# Designing a minibinder against the archaeal protein APE_1087b

An arginine stands out on this face of APE_1087b, a DNA-binding protein from Archaea. In the starting model, an 88-residue minibinder meets it with hydrogen bonds, a salt bridge and side-chain packing all at once.

Target sequence, possibly one domain of the protein: MSYEYDDELEEIRRRKMLELQRRLEEERRREEEQARLRAQKDAILRRLLTSKARERLANLRLVRPEIAEAAENAVIQLVQTGRITPPVDDDTLVQILLELDRSTRRDFEIRIKRK

Starting binder: MSEEDFEGLTPDQLLIRLAIALTDVIMEAKEKGLNKEQIAELMESSDYGKFMRKVESLPEEKKREVLEKAREFRRKVQEEFARRLEEQ

In silico complex, binder last:
């Protein structure tokens, strides 16, 4: 019990240390991948939105990040499907924001396209 | 917007309108270089202030849900303005 138990305790501590190191490395890799994906999305949005629309999204991310993400995804989808024409200005972004909840109810409709 | 239209909105729709109105305040405050007192006045006189006063008139359960989620809006804004001052 005494010294053999101490040897098992040392082995348990070693395994827990290795497991912690593995978890920290996995977390770091996940963070790096998330940052890369965010950067890719930002690069796309920079080409799709006017500077004022990007400023609104940045402030919206401060206030309620889930709404900002939904709006970003909606902008990308609407441009990809040809429903709106880039660059998307701030007025159009606001209309997209107002329609977000309607898209979850399948009443989605974009009525404003700025020229 | 009439109060009947406002009361017909879901909490999520109300929060979207509040968030838009608040970002209007933030952007105007930055554009005009407003100080804290001026920002507080703008929040009251703006669409944000009007919407918040209408929220206070909603049925208690819906009002509570909207206000709970909206509390984070103000805190995050205050933290960001403090952070921006440190960058100056």
């Amino acid at each position: 019990m005494s010294y053999e138990y101490d040897d098992e305790l040392e082995e348990i501590r070693r395994r827990k240390m290795l497991e912690l190191q593995r978890r920290l490395e996995e977390e770091r890799r996940r963070e790096e991948e998330q940052a890369r994906l965010r950067a890719q999305k930002d690069a796309i949005l920079r080409r799709l939105l006017t500077s004022k629309a990007r400023e609104r999204l940045a402030n919206l991310r401060l206030v309620r990040p889930e709404i900002a993400e939904a709006a970003e995804n909606a902008v990308i989808q609407l441009v990809q499907t040809g429903r709106i024409t880039p660059p998307v200005d701030d007025d159009t972004l606001v209309q997209i924001l107002l329609e977000l909840d309607r898209s979850t109810r399948r009443d989605f409709e974009i009525r404003i396209k700025r020229k | 917007m009439s109060e009947e239209d406002f009361e017909g909105l879901t909490p999520d729709q109300l929060l979207i309108r509040l968030a838009i109105a608040l970002t209007d305040v933030i952007m105007e405050a930055k554009e005009k270089g407003l100080n804290k007192e001026q920002i507080a006045e703008l929040m009251e006189s703006s669409d944000y202030g009007k919407f918040m006063r209408k929220v206070e008139s909603l049925p208690e359960e819906k009002k509570r849900e909207v206000l709970e989620k909206a509390r984070e809006f103000r805190r995050k804004v205050q933290e960001e303005f403090a952070r921006r001052l440190e960058e100056q």

That arginine is the target's Arg56. The binder's second helix runs past it and over a hydrophobic patch that includes Leu60, Val94, Leu97 and Leu98, while its fifth helix meets the target's Leu62, Val63 and Arg64. All structures and binding outcomes here are computed predictions, not measurements. Each step makes a substitution in the binder and compares the result with the baseline, the best design so far.

## Step 1: T10S

T10S leaves predicted binding about the same. The binder's Thr10, in a loop, hydrogen-bonds to the target's Asp101. Serine keeps a hydroxyl but makes no steady contact, while the binder's Ile16 now touches Asp101. The hydrogen bond appears dispensable, and the baseline keeps threonine.

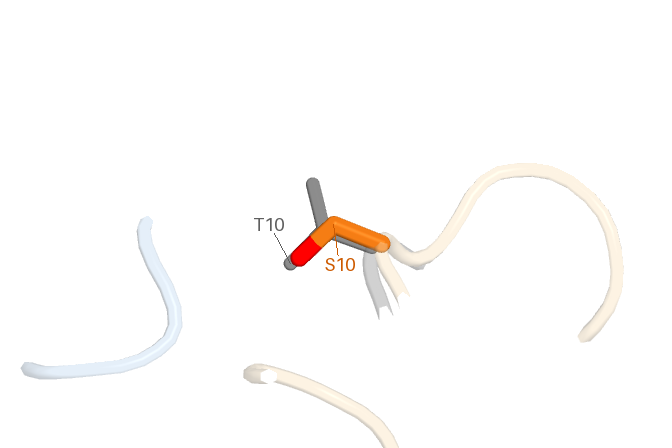
T10S, with the old binder laid onto the new pose: the old side chain is gray, the new one orange, and target residues, blue in these close-ups, are too distant to appear. These views use one predicted model apiece and draw its polar contacts as dashes; some don't hold up in repeat predictions, and the text doesn't count them.

## Step 2: D12G

D12G comes out level in the prediction and is not adopted. Asp12, in the binder's second helix, forms a salt bridge with the target's Arg64 but also sits near the like-charged Asp101. Glycine gives up both, so a lost attraction and a relieved repulsion may roughly cancel.

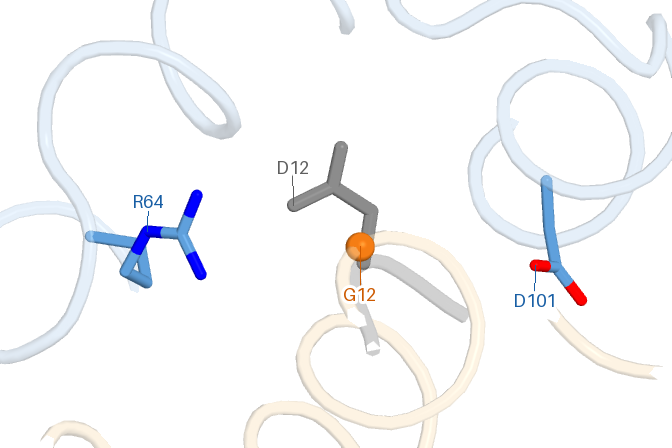
D12G with the target's Arg64 and Asp101.

## Step 3: T23N

T23N is predicted to weaken binding, so the baseline stands. Thr23, in the second helix, hydrogen-bonds to the target's Arg56 and rests against Asn59 and Leu60. Asparagine bonds to the backbone of Arg56 and keeps Asn59 but loses Leu60, and the binder's Leu22 parts from the target's Val63. The longer, more polar amide probably fits poorly beside these hydrophobic residues.

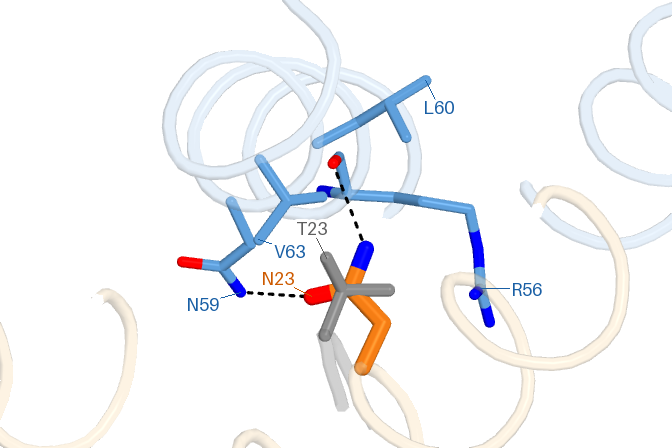
T23N with the target's Arg56, Asn59, Leu60 and Val63.

## Step 4: I20W

I20W comes out far behind in the prediction and is dropped. Ile20, also in the second helix, nestles against the target's Val94, Leu97 and Leu98, and its backbone hydrogen-bonds to Arg56. Tryptophan reaches Asp90 and Leu93 and still touches Arg56, Val94 and Leu97, but the hydrogen bond and the Leu98 contact disappear. The binder's Leu22 again leaves Val63. Touching more residues need not mean fitting better: the large ring probably keeps the helix from seating.

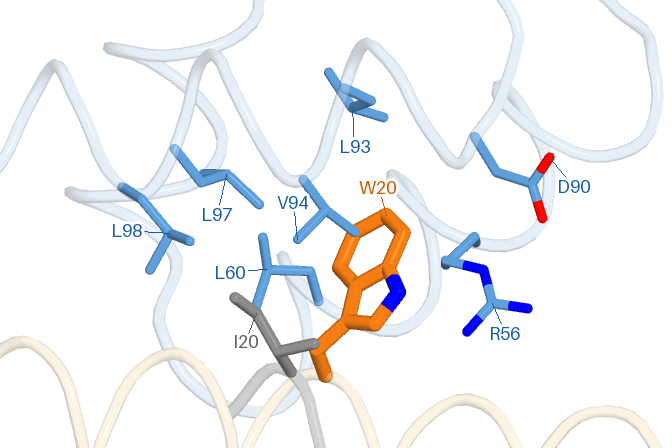
I20W with the target's Arg56, Leu60, Asp90, Leu93, Val94, Leu97 and Leu98.

## Step 5: Q13A

Q13A makes little difference to predicted binding. Gln13 lies against the target's Asp101 from the second helix, and alanine manages that contact with just a methyl group. The amide seems to add little, though the baseline retains it.

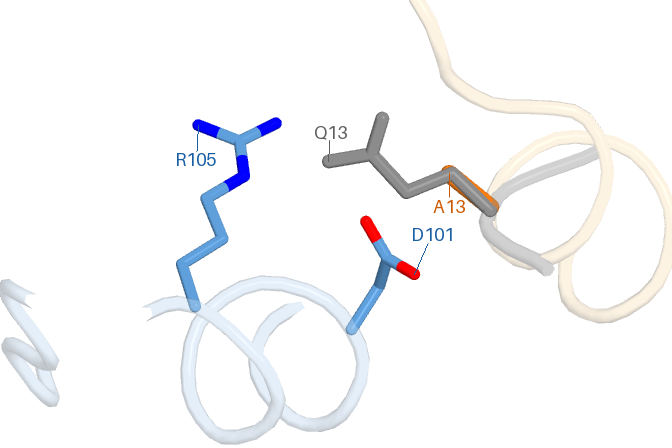
Q13A with the target's Asp101 and Arg105.

## Step 6: R84A

With R84A, predicted binding holds steady and the baseline is unchanged. Arg84, in the binder's fifth helix, only grazes the target's Asn59 and Leu62. Alanine reaches neither, and the binder's Lys30 picks up a hydrogen bond to Asn59. Such a peripheral arginine probably has little to lose.

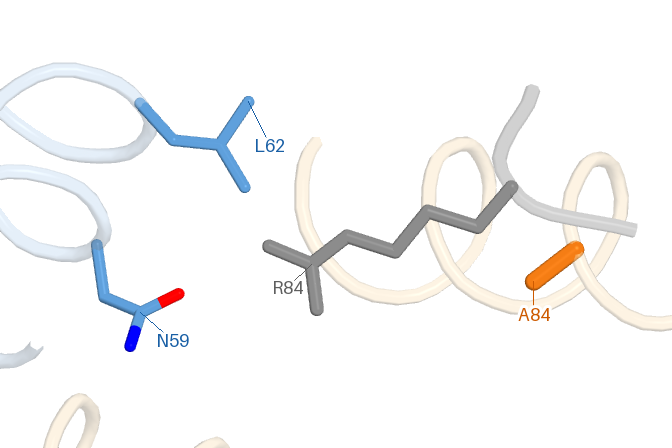
R84A with the target's Asn59 and Leu62.

## Step 7: I20F

I20F is predicted to weaken binding sharply and is discarded. Of isoleucine's partners on the target, phenylalanine keeps only Leu97, and the whole pose shifts. The binder's Arg17 leaves Leu98 for a salt bridge with Asp101, close to the like-charged Arg105, while its Ile16 and Leu22 lose Leu97 and Val63. Together with tryptophan, this suggests a site shaped for a compact, branched side chain rather than a rigid ring.

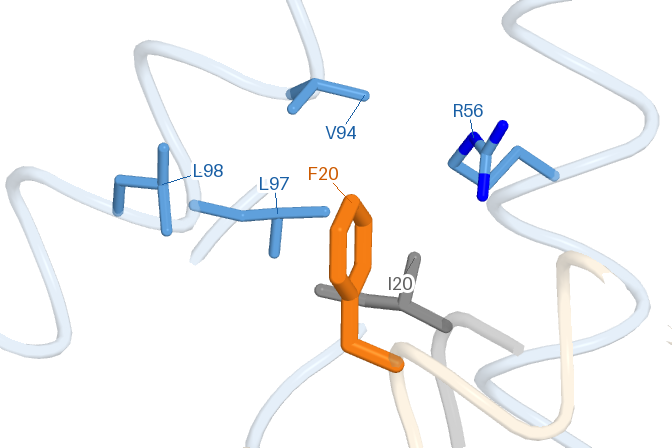
I20F with the target's Arg56, Val94, Leu97 and Leu98.

## Step 8: R84Q

R84Q ties with the baseline in the prediction and is set aside. Like alanine, glutamine loses the arginine's faint contacts with the target's Asn59 and Leu62, and the binder's Lys30 bonds to Asn59. Neither length nor charge seems important here.

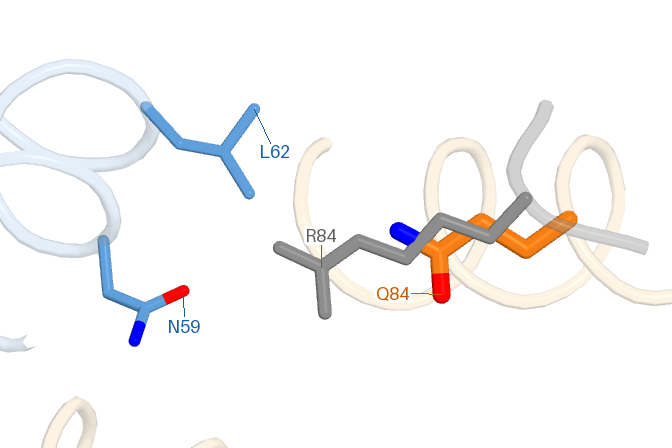
R84Q with the target's Asn59 and Leu62.

## Step 9: D5E

D5E comes out ahead in the prediction and becomes the baseline. Position 5 lies in the binder's first helix, and neither aspartate nor glutamate steadily touches the target, so contacts do not explain the gain. Glutamate generally favors helices more than aspartate does, which might steady the binder's own fold.

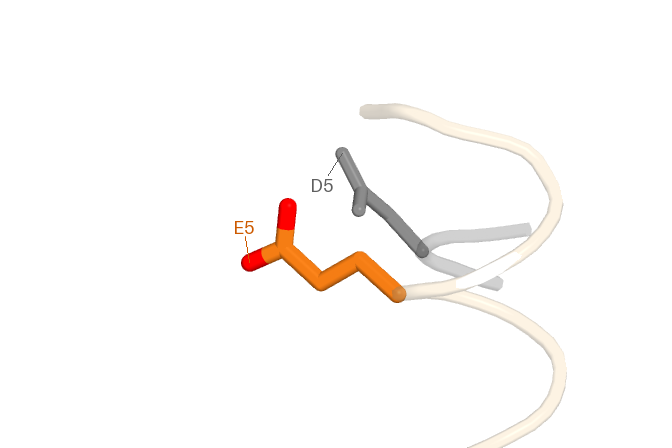
D5E, with no target residue near enough to be drawn.

## Step 10: T10S

Tried on the D5E baseline, T10S is again neutral in the prediction. This time the loop's threonine only brushes the target's Asp101, and serine does the same. Removing a methyl group changes little in so light a contact, and Thr10 stays.

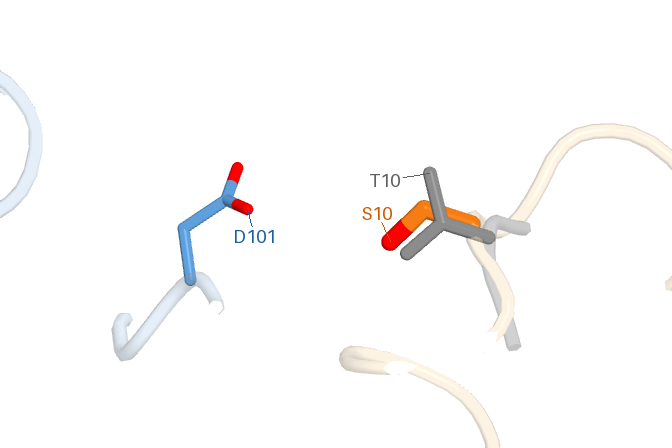
T10S with the target's Asp101.

## Step 11: F73M

F73M is predicted to strengthen binding and joins D5E in the baseline. From the binder's fifth helix, Phe73 presses against the target's Val63 and Arg64. Methionine keeps both partners, and the binder's Lys69 now packs against Arg64 too. A flexible hydrophobic chain may follow this surface better than a flat ring, leaving room for the lysine's hydrocarbon stem to settle alongside the arginine despite their like charges.

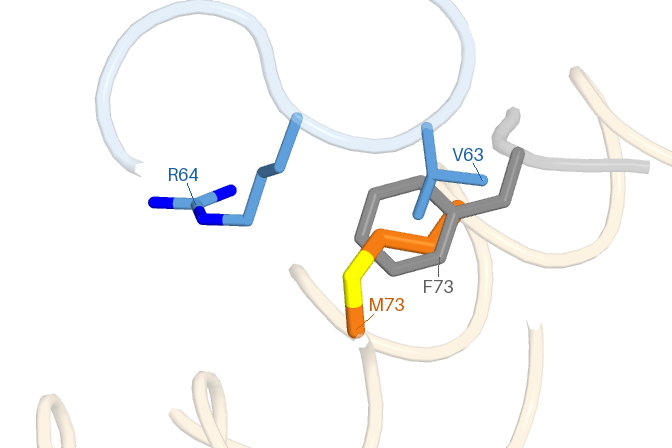
F73M with the target's Val63 and Arg64.

## Step 12: T23S

T23S has no clear effect on predicted binding, and threonine remains. Serine gives up the packing against the target's Asn59 but preserves the hydrogen bond to Arg56 and the contact with Leu60. Asparagine lost Leu60 and fell behind, so a small hydroxyl-bearing residue that fits between Arg56 and Leu60 appears to be what matters.

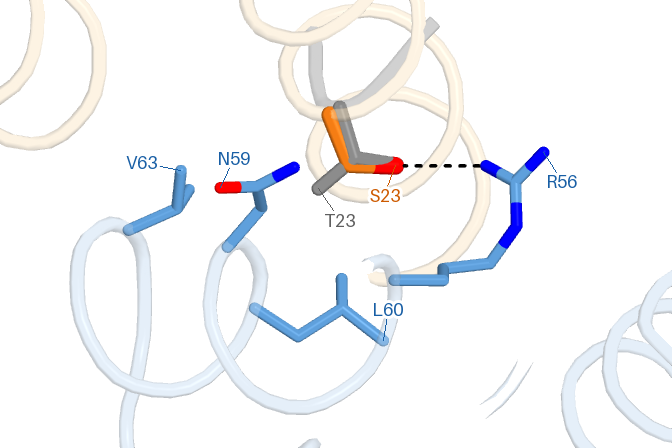
T23S with the target's Arg56, Asn59, Leu60 and Val63.

## Step 13: E80W

E80W comes out even in the prediction and is not kept. Glu80, in the fifth helix, leans on the target's Leu62. Tryptophan does too, without finding new partners, so this spot seems to tolerate bulk without rewarding it. Elsewhere, the backbone hydrogen bond from the binder's Ile20 to the target's Arg56 drops out.

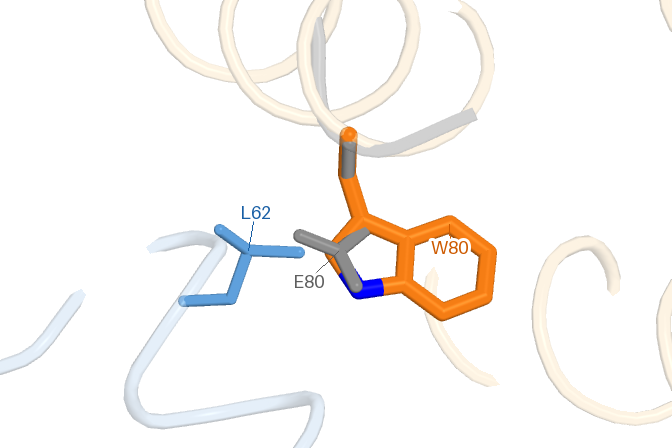
E80W with the target's Leu62.

## Step 14: R84Q

On the D5E/F73M baseline, R84Q leaves predicted binding essentially unchanged and is passed over. Glutamine loses the arginine's slight touch on the target's Asn59. The binder's Lys76 gains contact with Leu62, while its Lys69 stops packing against Arg64. Position 84 still looks peripheral.

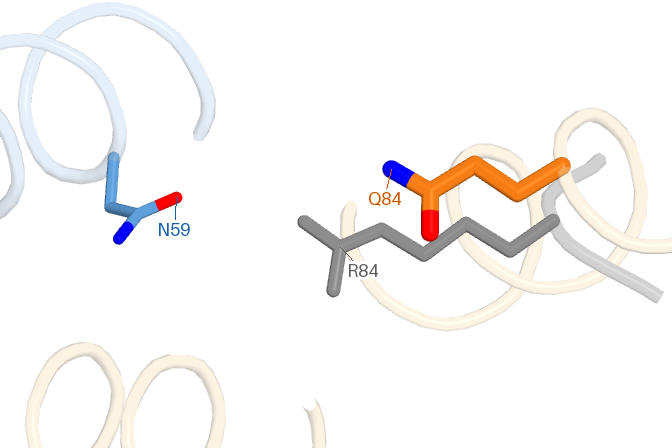
R84Q with the target's Asn59.

## Step 15: L15W

L15W falls far behind the baseline in the prediction and is rejected. Leu15, in the second helix, only skims the target's Arg64 and Ile67. Tryptophan packs against Arg64, but the binder's Lys69 loses that partner and its Ile16 loses Ile67. A new hydrogen bond from the binder's Arg84 to Asn59 does not compensate. The ring probably crowds out its neighbors' contacts.

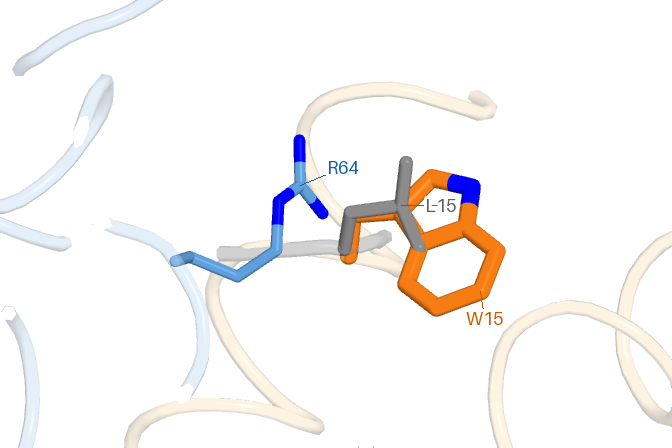
L15W with the target's Arg64.

## Step 16: T10S

Against D5E/F73M, T10S gives much the same predicted binding. Threonine's hydrogen bond to the target's Asp101 is present in this baseline, and serine reduces it to a glancing contact. The loop again seems to contribute little, and Thr10 is retained.

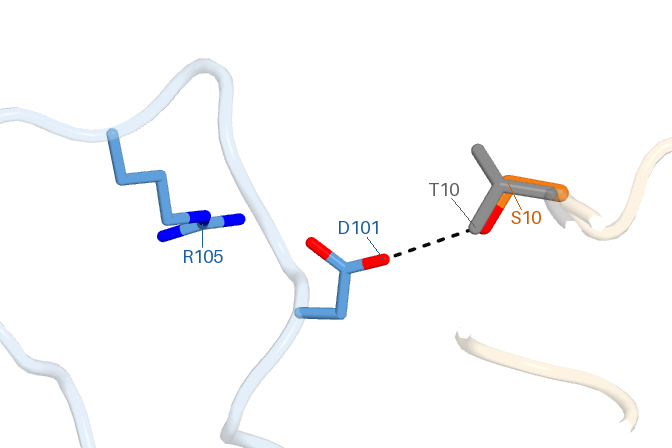
T10S with the target's Asp101 and Arg105.

## Step 17: Q13R

Q13R neither strengthens nor weakens predicted binding appreciably, so Gln13 stays. Arginine keeps glutamine's packing against the target's Asp101 and adds a salt bridge to it, while the binder's Ile20 loses its backbone hydrogen bond to Arg56. The new pairing may be worth little because water competes for both charges, or because the target's own arginines lie nearby.

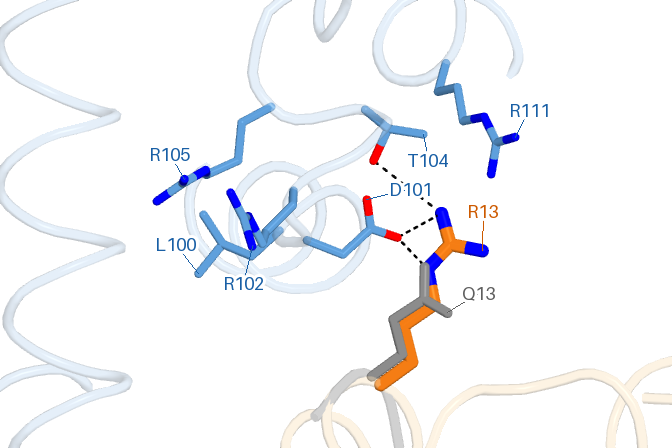
Q13R with the target's Leu100, Asp101, Arg102, Thr104, Arg105 and Arg111.

## Step 18: L15F

L15F is predicted to weaken binding and is not adopted. Like tryptophan, phenylalanine turns leucine's light touch into packing against the target's Arg64, and the binder's Lys69 stops packing there. This time the binder's Ile16 keeps Ile67. The smaller ring costs less, which fits the idea that space here is limited.

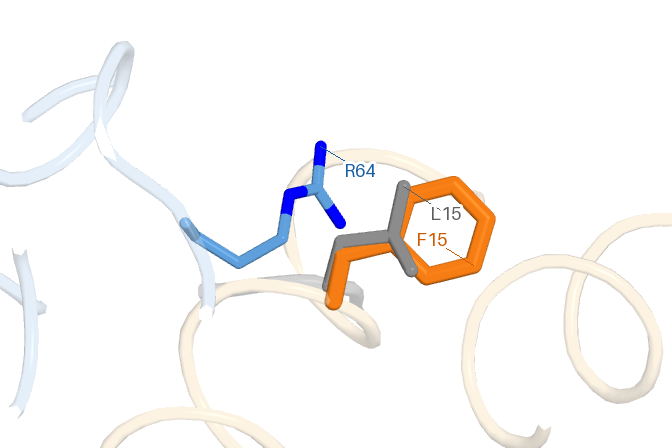
L15F with the target's Arg64.

## The resulting design

The best design overall carries D5E/F73M. It comes out ahead of the start in the prediction, and its interface is modelled with confidence.

Final binder: MSEEEFEGLTPDQLLIRLAIALTDVIMEAKEKGLNKEQIAELMESSDYGKFMRKVESLPEEKKREVLEKAREMRRKVQEEFARRLEEQ

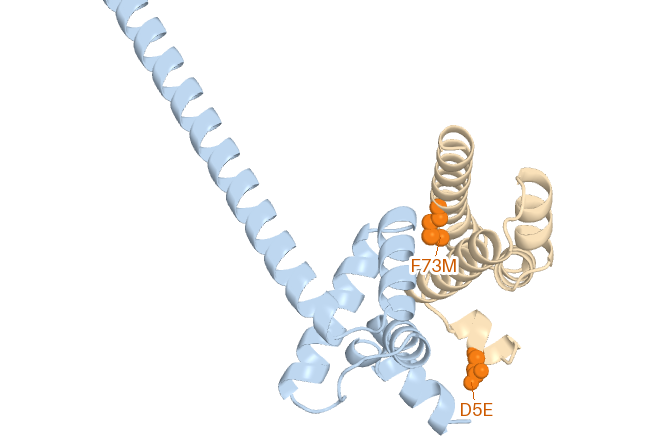
The whole final complex, with the target in pale blue, the binder in pale orange and the side chains changed by D5E/F73M as orange spheres.

## What this target wants from a binder

The predictions favor a helix seated closely between the target's Arg56 and its hydrophobic patch. Binder position 20 does best with a compact, branched hydrophobe, isoleucine, against Val94, Leu97 and Leu98. Position 23 suits threonine or serine, small enough to bond to Arg56 while touching Leu60. Around them, the binder's Asp24 pairs with Arg56, Met27 covers Lys52, Glu55 and Arg56, Leu22 meets Val63, and Ile16 lies against Ile67, Leu97 and Leu100. These surrounding residues were never substituted, so their importance is inferred from contacts alone.

Near the target's Val63 and Arg64, the predictions prefer flexible methionine to phenylalanine at binder position 73, and leucine to either ring tried at 15. They also favor glutamate at position 5, although it makes no steady contact.

Binder positions 10, 12, 13, 80 and 84 tolerate the substitutions tried, and neither an added salt bridge to Asp101 nor more bulk against Leu62 improves predicted binding. What the predictions penalize is aromatic bulk at positions 15 and 20 and asparagine at 23, each of which disturbs packing that neighboring residues already provide.